Designing a minibinder against a bacterial Hsp90 ATPase activator homologue

The starting design is an 86-residue minibinder set against a bacterial Activator of Hsp90 ATPase homologue 1/2-like C-terminal domain-containing protein. All structures and binding outcomes here come from computation, and none has been measured.

Target sequence: MKSEIKISGDRLQITRVFHAPRALVFGWWTQAEKLRQWSGCKQATACEIVMDFRVGGGFTQKMQIAVNGGTCEFSFSGTYQEIVDPERIVYRADFGNVATRVTVEFFEEGQHTKVVLTHEGFPDESFCKNVSQGTSESLDKLDVLMAGQAMVSPL

Starting design: QNFPNYSFNDYIAEYTIMAADVVRLLKASPSGKKAAKRLLKQMRANGITYKPDDDDEDDEDVEDVEIIPLPSLLHLVLVLYPLLNQ

The binder's N-terminal loop lays Phe8 against a hydrophobic patch around target Phe95 and Val131. Its first helix runs across target Cys41, Gln43, Ile65, Val67 and Phe74. Binder residues 47 to 53 pair through backbone hydrogen bonds with the target stretch from Gly69 to Ser75, and the binder's third helix adds contacts from Leu70 and Pro71.

Each variant is compared with the reference, the best design so far. All mutations are in the binder, as are all residues not marked as the target's.

1. What does N9Y do? Loop residue Asn9 hydrogen-bonds to the backbone of target Ser39 and touches target Cys41 and Met63. Prediction: the variant comes out behind and is dropped. Tyr9 reaches target Phe76 but gives up the hydrogen bond, while Tyr6 and Tyr11 lose theirs to target Glu137 and Asn130. In this version of the loop, fitting the ring in may cost more than it gains.

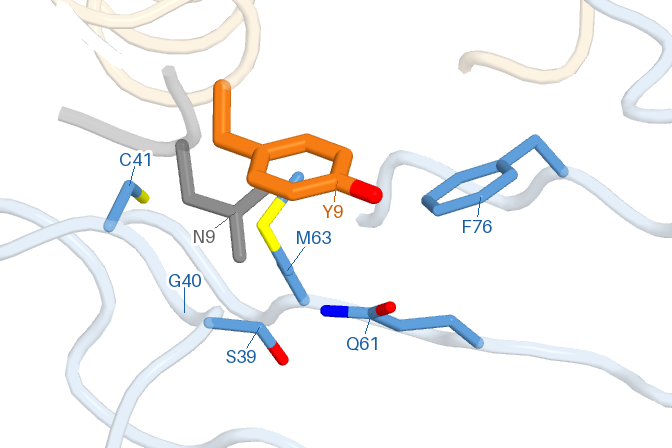
N9Y beside target Ser39, Cys41, Met63 and Phe76, with the old side chain gray, the new one orange and target residues blue. In every panel, a dashed line is a polar contact in that particular model; a bond that most other predictions lack is treated as absent in the text.

2. How does F8L fare? Phe8 rests against target Phe95, Phe127, Val131 and Gly134. Prediction: modelled affinity is about the same, and the reference stays. Leu8 keeps all these contacts except target Gly134, suggesting that this patch does not require an aromatic ring.

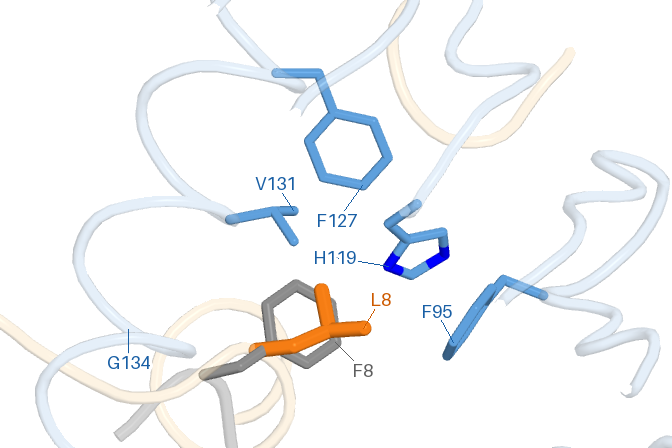
F8L among target Phe95, Phe127, Val131 and Gly134.

3. What follows from D10E+A13K+I67M? In the first helix, Asp10 touches target Cys41 and hydrogen-bonds to the backbone of target Lys42, while Ala13 meets target Gln43 and Ile65. The backbone of loop residue Ile67 bonds to target Asn97. Prediction: the combination is severely damaging and is discarded. No reliable bound arrangement emerges, so contacts cannot explain the loss or assign it to one mutation.

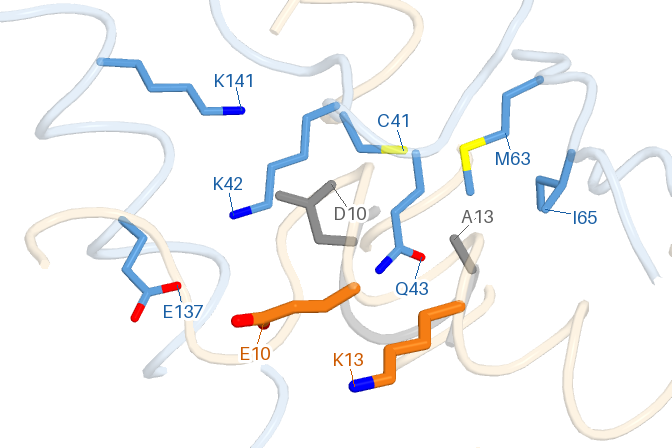
A13K and D10E, overlaid on the reference pose, near target Cys41, Lys42, Gln43 and Ile65.

4. What is the effect of N5Q+A13Y? Loop residue Asn5 grazes target Glu137, and Ala13 sits against target Gln43 and Ile65. Prediction: the pair is tolerated, without displacing the reference. Gln5 brushes target Gln133 and Glu137, and Tyr13 keeps alanine's partners. Asp10 and Tyr11 each lose a hydrogen bond, and Asn9 leaves target Cys41. Position 13 apparently accepts bulk, with some adjustment by its neighbours.

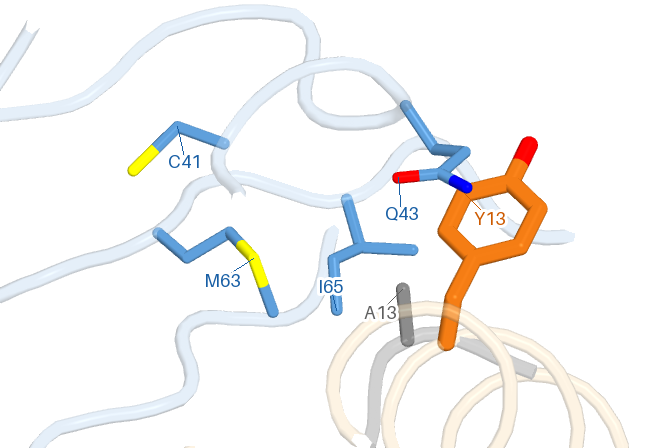
A13Y next to target Cys41, Gln43, Met63 and Ile65.

5. How does F8K+K51E+P71A compare? Phe8 occupies the hydrophobic patch, strand residue Lys51 pairs backbones with target Thr71, and Pro71 lies against target Pro123 and Phe127. Prediction: expected affinity falls steeply, and the variant is set aside. It cannot be placed on the target with confidence. Putting lysine's charge among hydrophobic side chains is a plausible cost, but either other mutation could contribute.

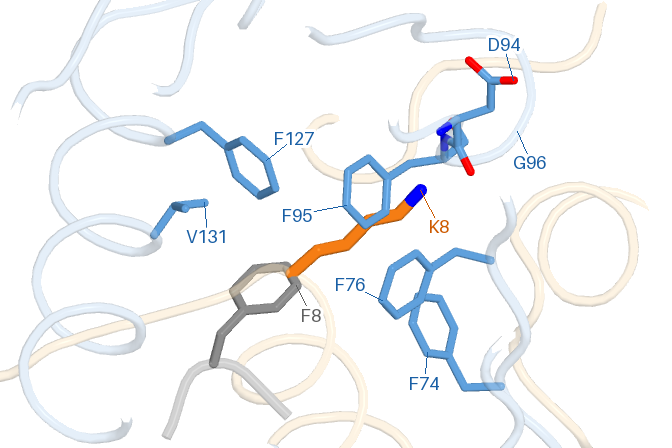
F8K, overlaid on the reference pose, near target Phe74, Phe76, Phe95, Phe127 and Val131.

6. What happens with V65D+I67V? Both sit in a loop, where Val65 has no lasting target contact and the Ile67 backbone bonds to target Asn97. Prediction: the variant comes out level and is not kept. Asp65 remains free of the target, while Val67 retains the bond and also leans on target Asn97. A bond made by the backbone probably depends little on this side-chain swap.

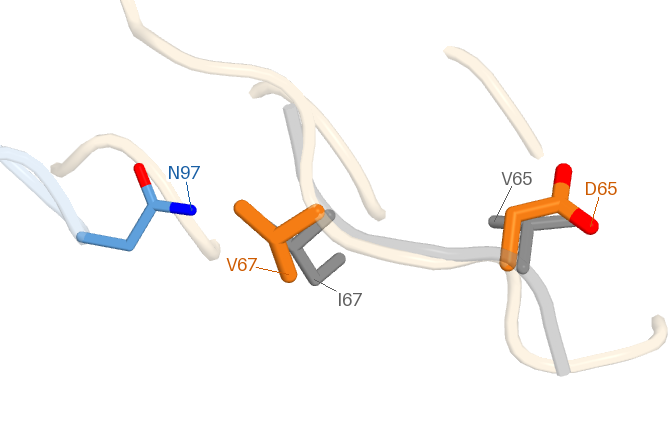
I67V and V65D with target Asn97.

7. Where does Y11E+Y50A land? Helix residue Tyr11 touches and hydrogen-bonds to target Asn130, and strand residue Tyr50 covers target Val67 and Cys72. Prediction: it lands far behind, so the reference stands. Its bound position is too uncertain for contacts to be read. Removing two aromatic side chains may strip away too much contact surface, though their shares cannot be separated.

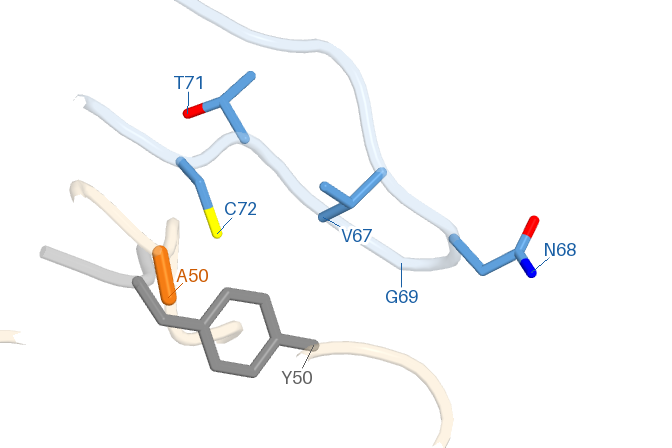
Y50A, overlaid on the reference pose, near target Val67, Asn68, Gly69 and Cys72.

8. What does T16I change? Thr16, in the first helix, contacts target Ile65 and Cys72. Prediction: computed affinity rises, and this variant becomes the reference. Ile16 holds both contacts and adds target Phe74, although Ile17 loses target Val67. Trading a hydroxyl for a larger hydrocarbon group likely suits this nonpolar face of the target's strands.

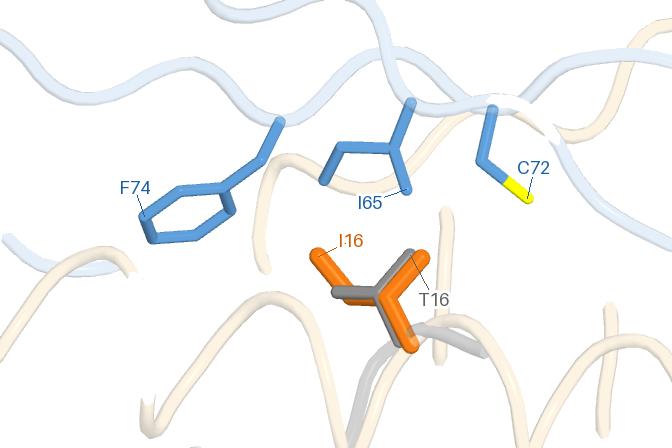
T16I against target Ile65, Cys72 and Phe74.

9. How does I68L fare? Loop residue Ile68 only skims target Asn97. Prediction: the mutation is tolerated but not adopted. Leu68 makes the same faint contact, so the position is probably too peripheral for this change of shape to matter.

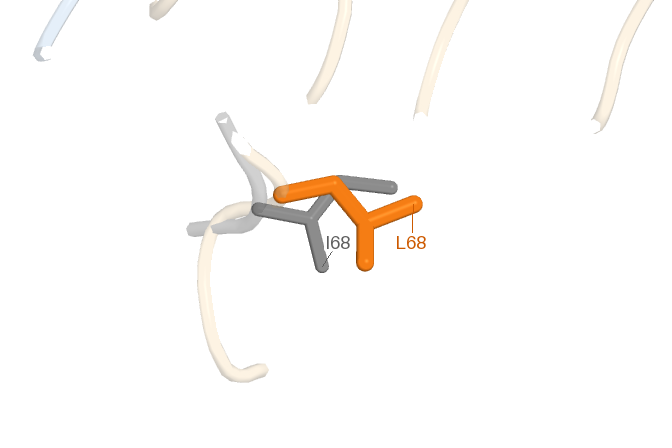
I68L, with no target residue near enough to draw.

10. What is the effect of Y50F? Tyr50 lies on target Val67 and Cys72. Prediction: modelled affinity falls sharply, and tyrosine stays. Phe50 retains only target Cys72. Asp21 loses its hydrogen bond to target Asn68, and Asp53 loses its backbone bond and contact with target Gly69, though Ile67 gains a backbone bond to target Asn97. Only a hydroxyl is removed, so that group may help seat the target's 68–70 loop, although no direct hydrogen bond from it is evident.

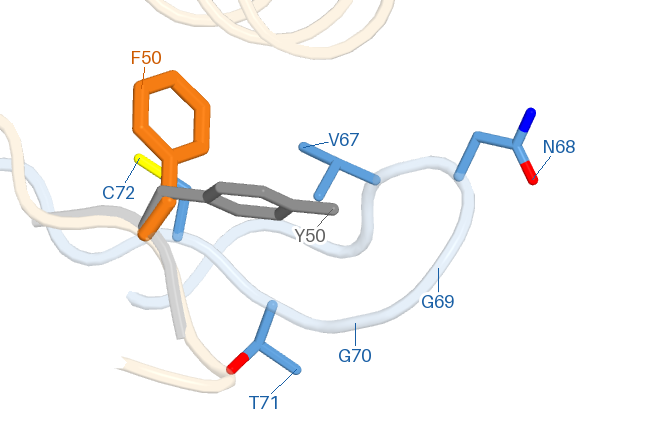
Y50F beside the target stretch from Val67 to Cys72.

11. What does K51H do? In the reference, Lys51 pairs backbones with target Thr71 and forms a salt bridge with target Glu73. Prediction: the variant draws level, leaving the reference unchanged. His51 keeps the backbone bond without the salt bridge, and Ile12 picks up target Met63. The charge pair seems dispensable.

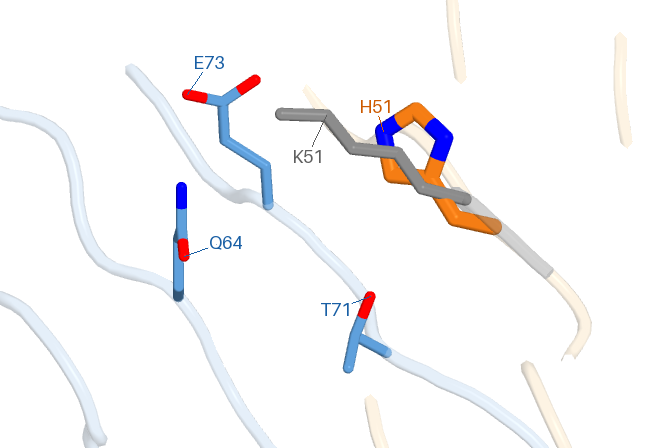
K51H near target Gln64, Thr71 and Glu73.

12. How does N5G+S7G+K51H compare? Asn5 now hydrogen-bonds to target Lys42, the Ser7 backbone bonds to target Glu137, and Lys51 engages target Thr71 and Glu73. Prediction: the variant comes out ahead, and all three mutations carry forward. Gly5 and Gly7 make only glancing contacts, and His51 preserves the strand pairing. Since K51H alone is neutral, the glycines are the likelier cause. The contacts do not explain the gain, but a more flexible loop might settle with less strain.

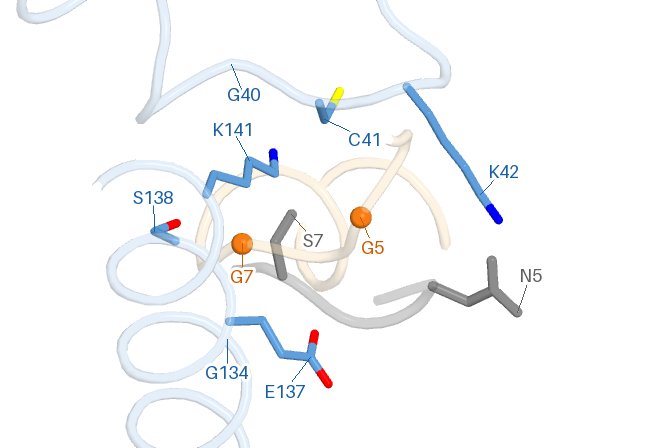
S7G and N5G near target Lys42, Gly134, Glu137 and Ser138.

13. What follows from F8E+N9Y? Phe8 currently touches target Phe95 and Val131, while Asn9 bonds to the backbone of target Ser39 and meets target Met63. Prediction: the pair is advantageous and enters the reference. Glu8 takes a more polar site, hydrogen-bonding to target Ser39, Ser138 and the Gly40 backbone, touching target Thr135, and pairing its own backbone with target Gly40 and Gly134. Tyr9 also pairs with target Gly40 and nestles against target Met63, Phe74, Phe76 and Phe95. Asp10 gains a backbone bond to target Gln43 but nears the like charge of target Glu137, and Ala13 shifts from target Ile65 to target Cys41. N9Y alone comes out behind in variant 1, so the mutations may cooperate, with tyrosine filling hydrophobic space that Phe8 vacates. The new glycines could also help.

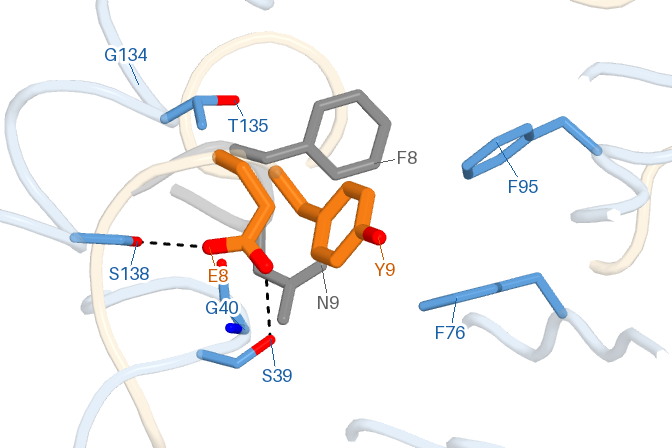
F8E and N9Y among target Ser39, Gly40, Phe76, Phe95 and Ser138.

14. What happens with F3S+E8V? Loop residue Phe3 grazes target Arg36, and Glu8 bonds to target Ser39, Gly40, Gly134 and Ser138. Prediction: expected affinity falls, and neither mutation is kept. Ser3 makes no lasting contact, and Val8 touches only target Thr135. Losing the hydrogen-bond network is the likeliest cause, although F3S is not tested separately.

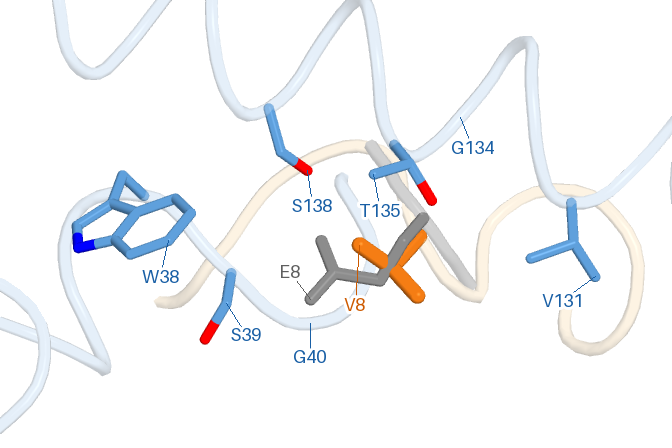
E8V near target Ser39, Gly40, Thr135 and Ser138.

15. Where does Y6K+P82R land? Loop residue Tyr6 rests on target Lys42 and Lys141, while Pro82, in the third helix, has no stable target contact. Prediction: it lands ahead and becomes the reference. Lys6 lies against target Lys42 and Glu137, and Arg82 stays off the interface. A positive charge may suit the space near target Glu137 and binder Asp10, but no salt bridge appears, and an indirect effect of P82R remains possible.

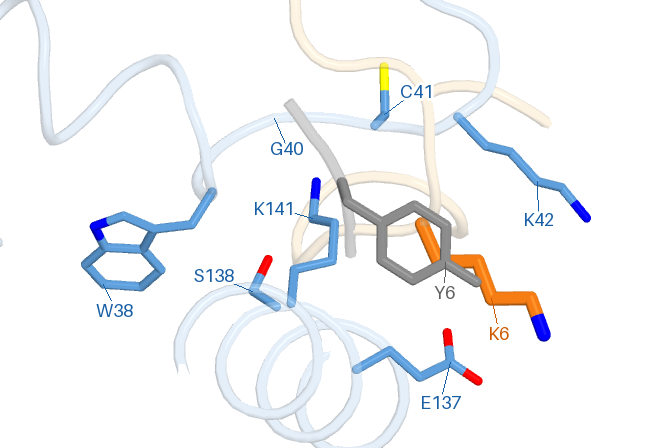
Y6K beside target Lys42, Glu137 and Lys141.

16. What does H51I change? His51 pairs backbones with target Thr71. Prediction: computed affinity holds steady, and histidine stays. Ile51 keeps the pairing, while Pro4 gains a backbone bond to target Lys141 and Lys6 leaves target Lys42. The similar showing of lysine, histidine and isoleucine suggests that this position works mainly through its backbone.

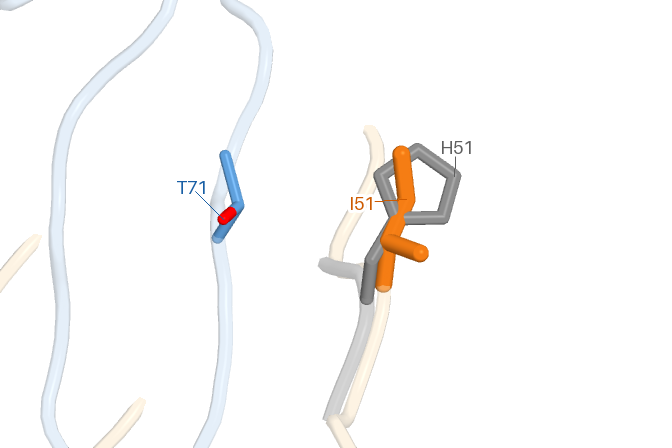
H51I next to target Thr71.

The best design overall is variant 15, which carries N5G+Y6K+S7G+F8E+N9Y+T16I+K51H+P82R. It comes out far ahead of the starting design in the prediction, and its interface is modelled with confidence.

Final design: QNFPGKGEYDYIAEYIIMAADVVRLLKASPSGKKAAKRLLKQMRANGITYHPDDDDEDDEDVEDVEIIPLPSLLHLVLVLYRLLNQ

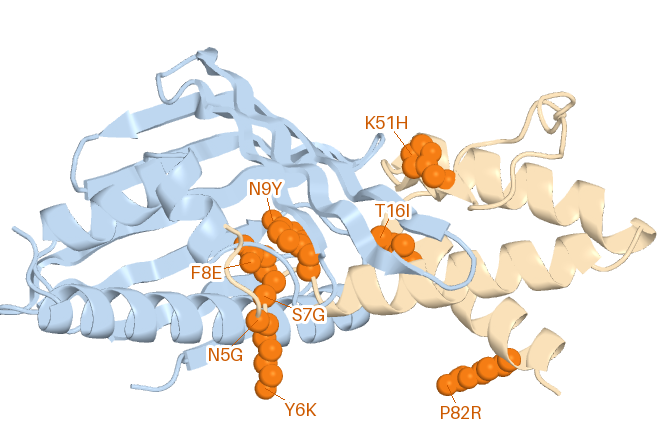
The whole final complex, with the target pale blue, the binder pale orange and side chains that differ from the start as orange spheres.

For this target, the predictions favor a binder loop that combines glutamate at position 8, bonding to target Ser39 and Ser138, with tyrosine at 9, reaching target Phe74, Phe76 and Phe95. Glycines at 5 and 7 and lysine at 6 accompany gains, though none is tested alone. In the first helix, they favor hydrophobic isoleucine at 16, facing target Ile65, Cys72 and Phe74. Along the strand, they favor intact backbone pairing and tyrosine at 50, with latitude at 51. Nonpolar Leu70, Pro71 and Leu74 complete the modelled interface around target Phe95 and Phe127.

The predictions argue against removing the Tyr50 hydroxyl, against placing Tyr9 alone in the original loop, and probably against replacing Glu8 with valine. They also disfavor D10E+A13K+I67M, F8K+K51E+P71A and Y11E+Y50A as combinations, without singling out any one member.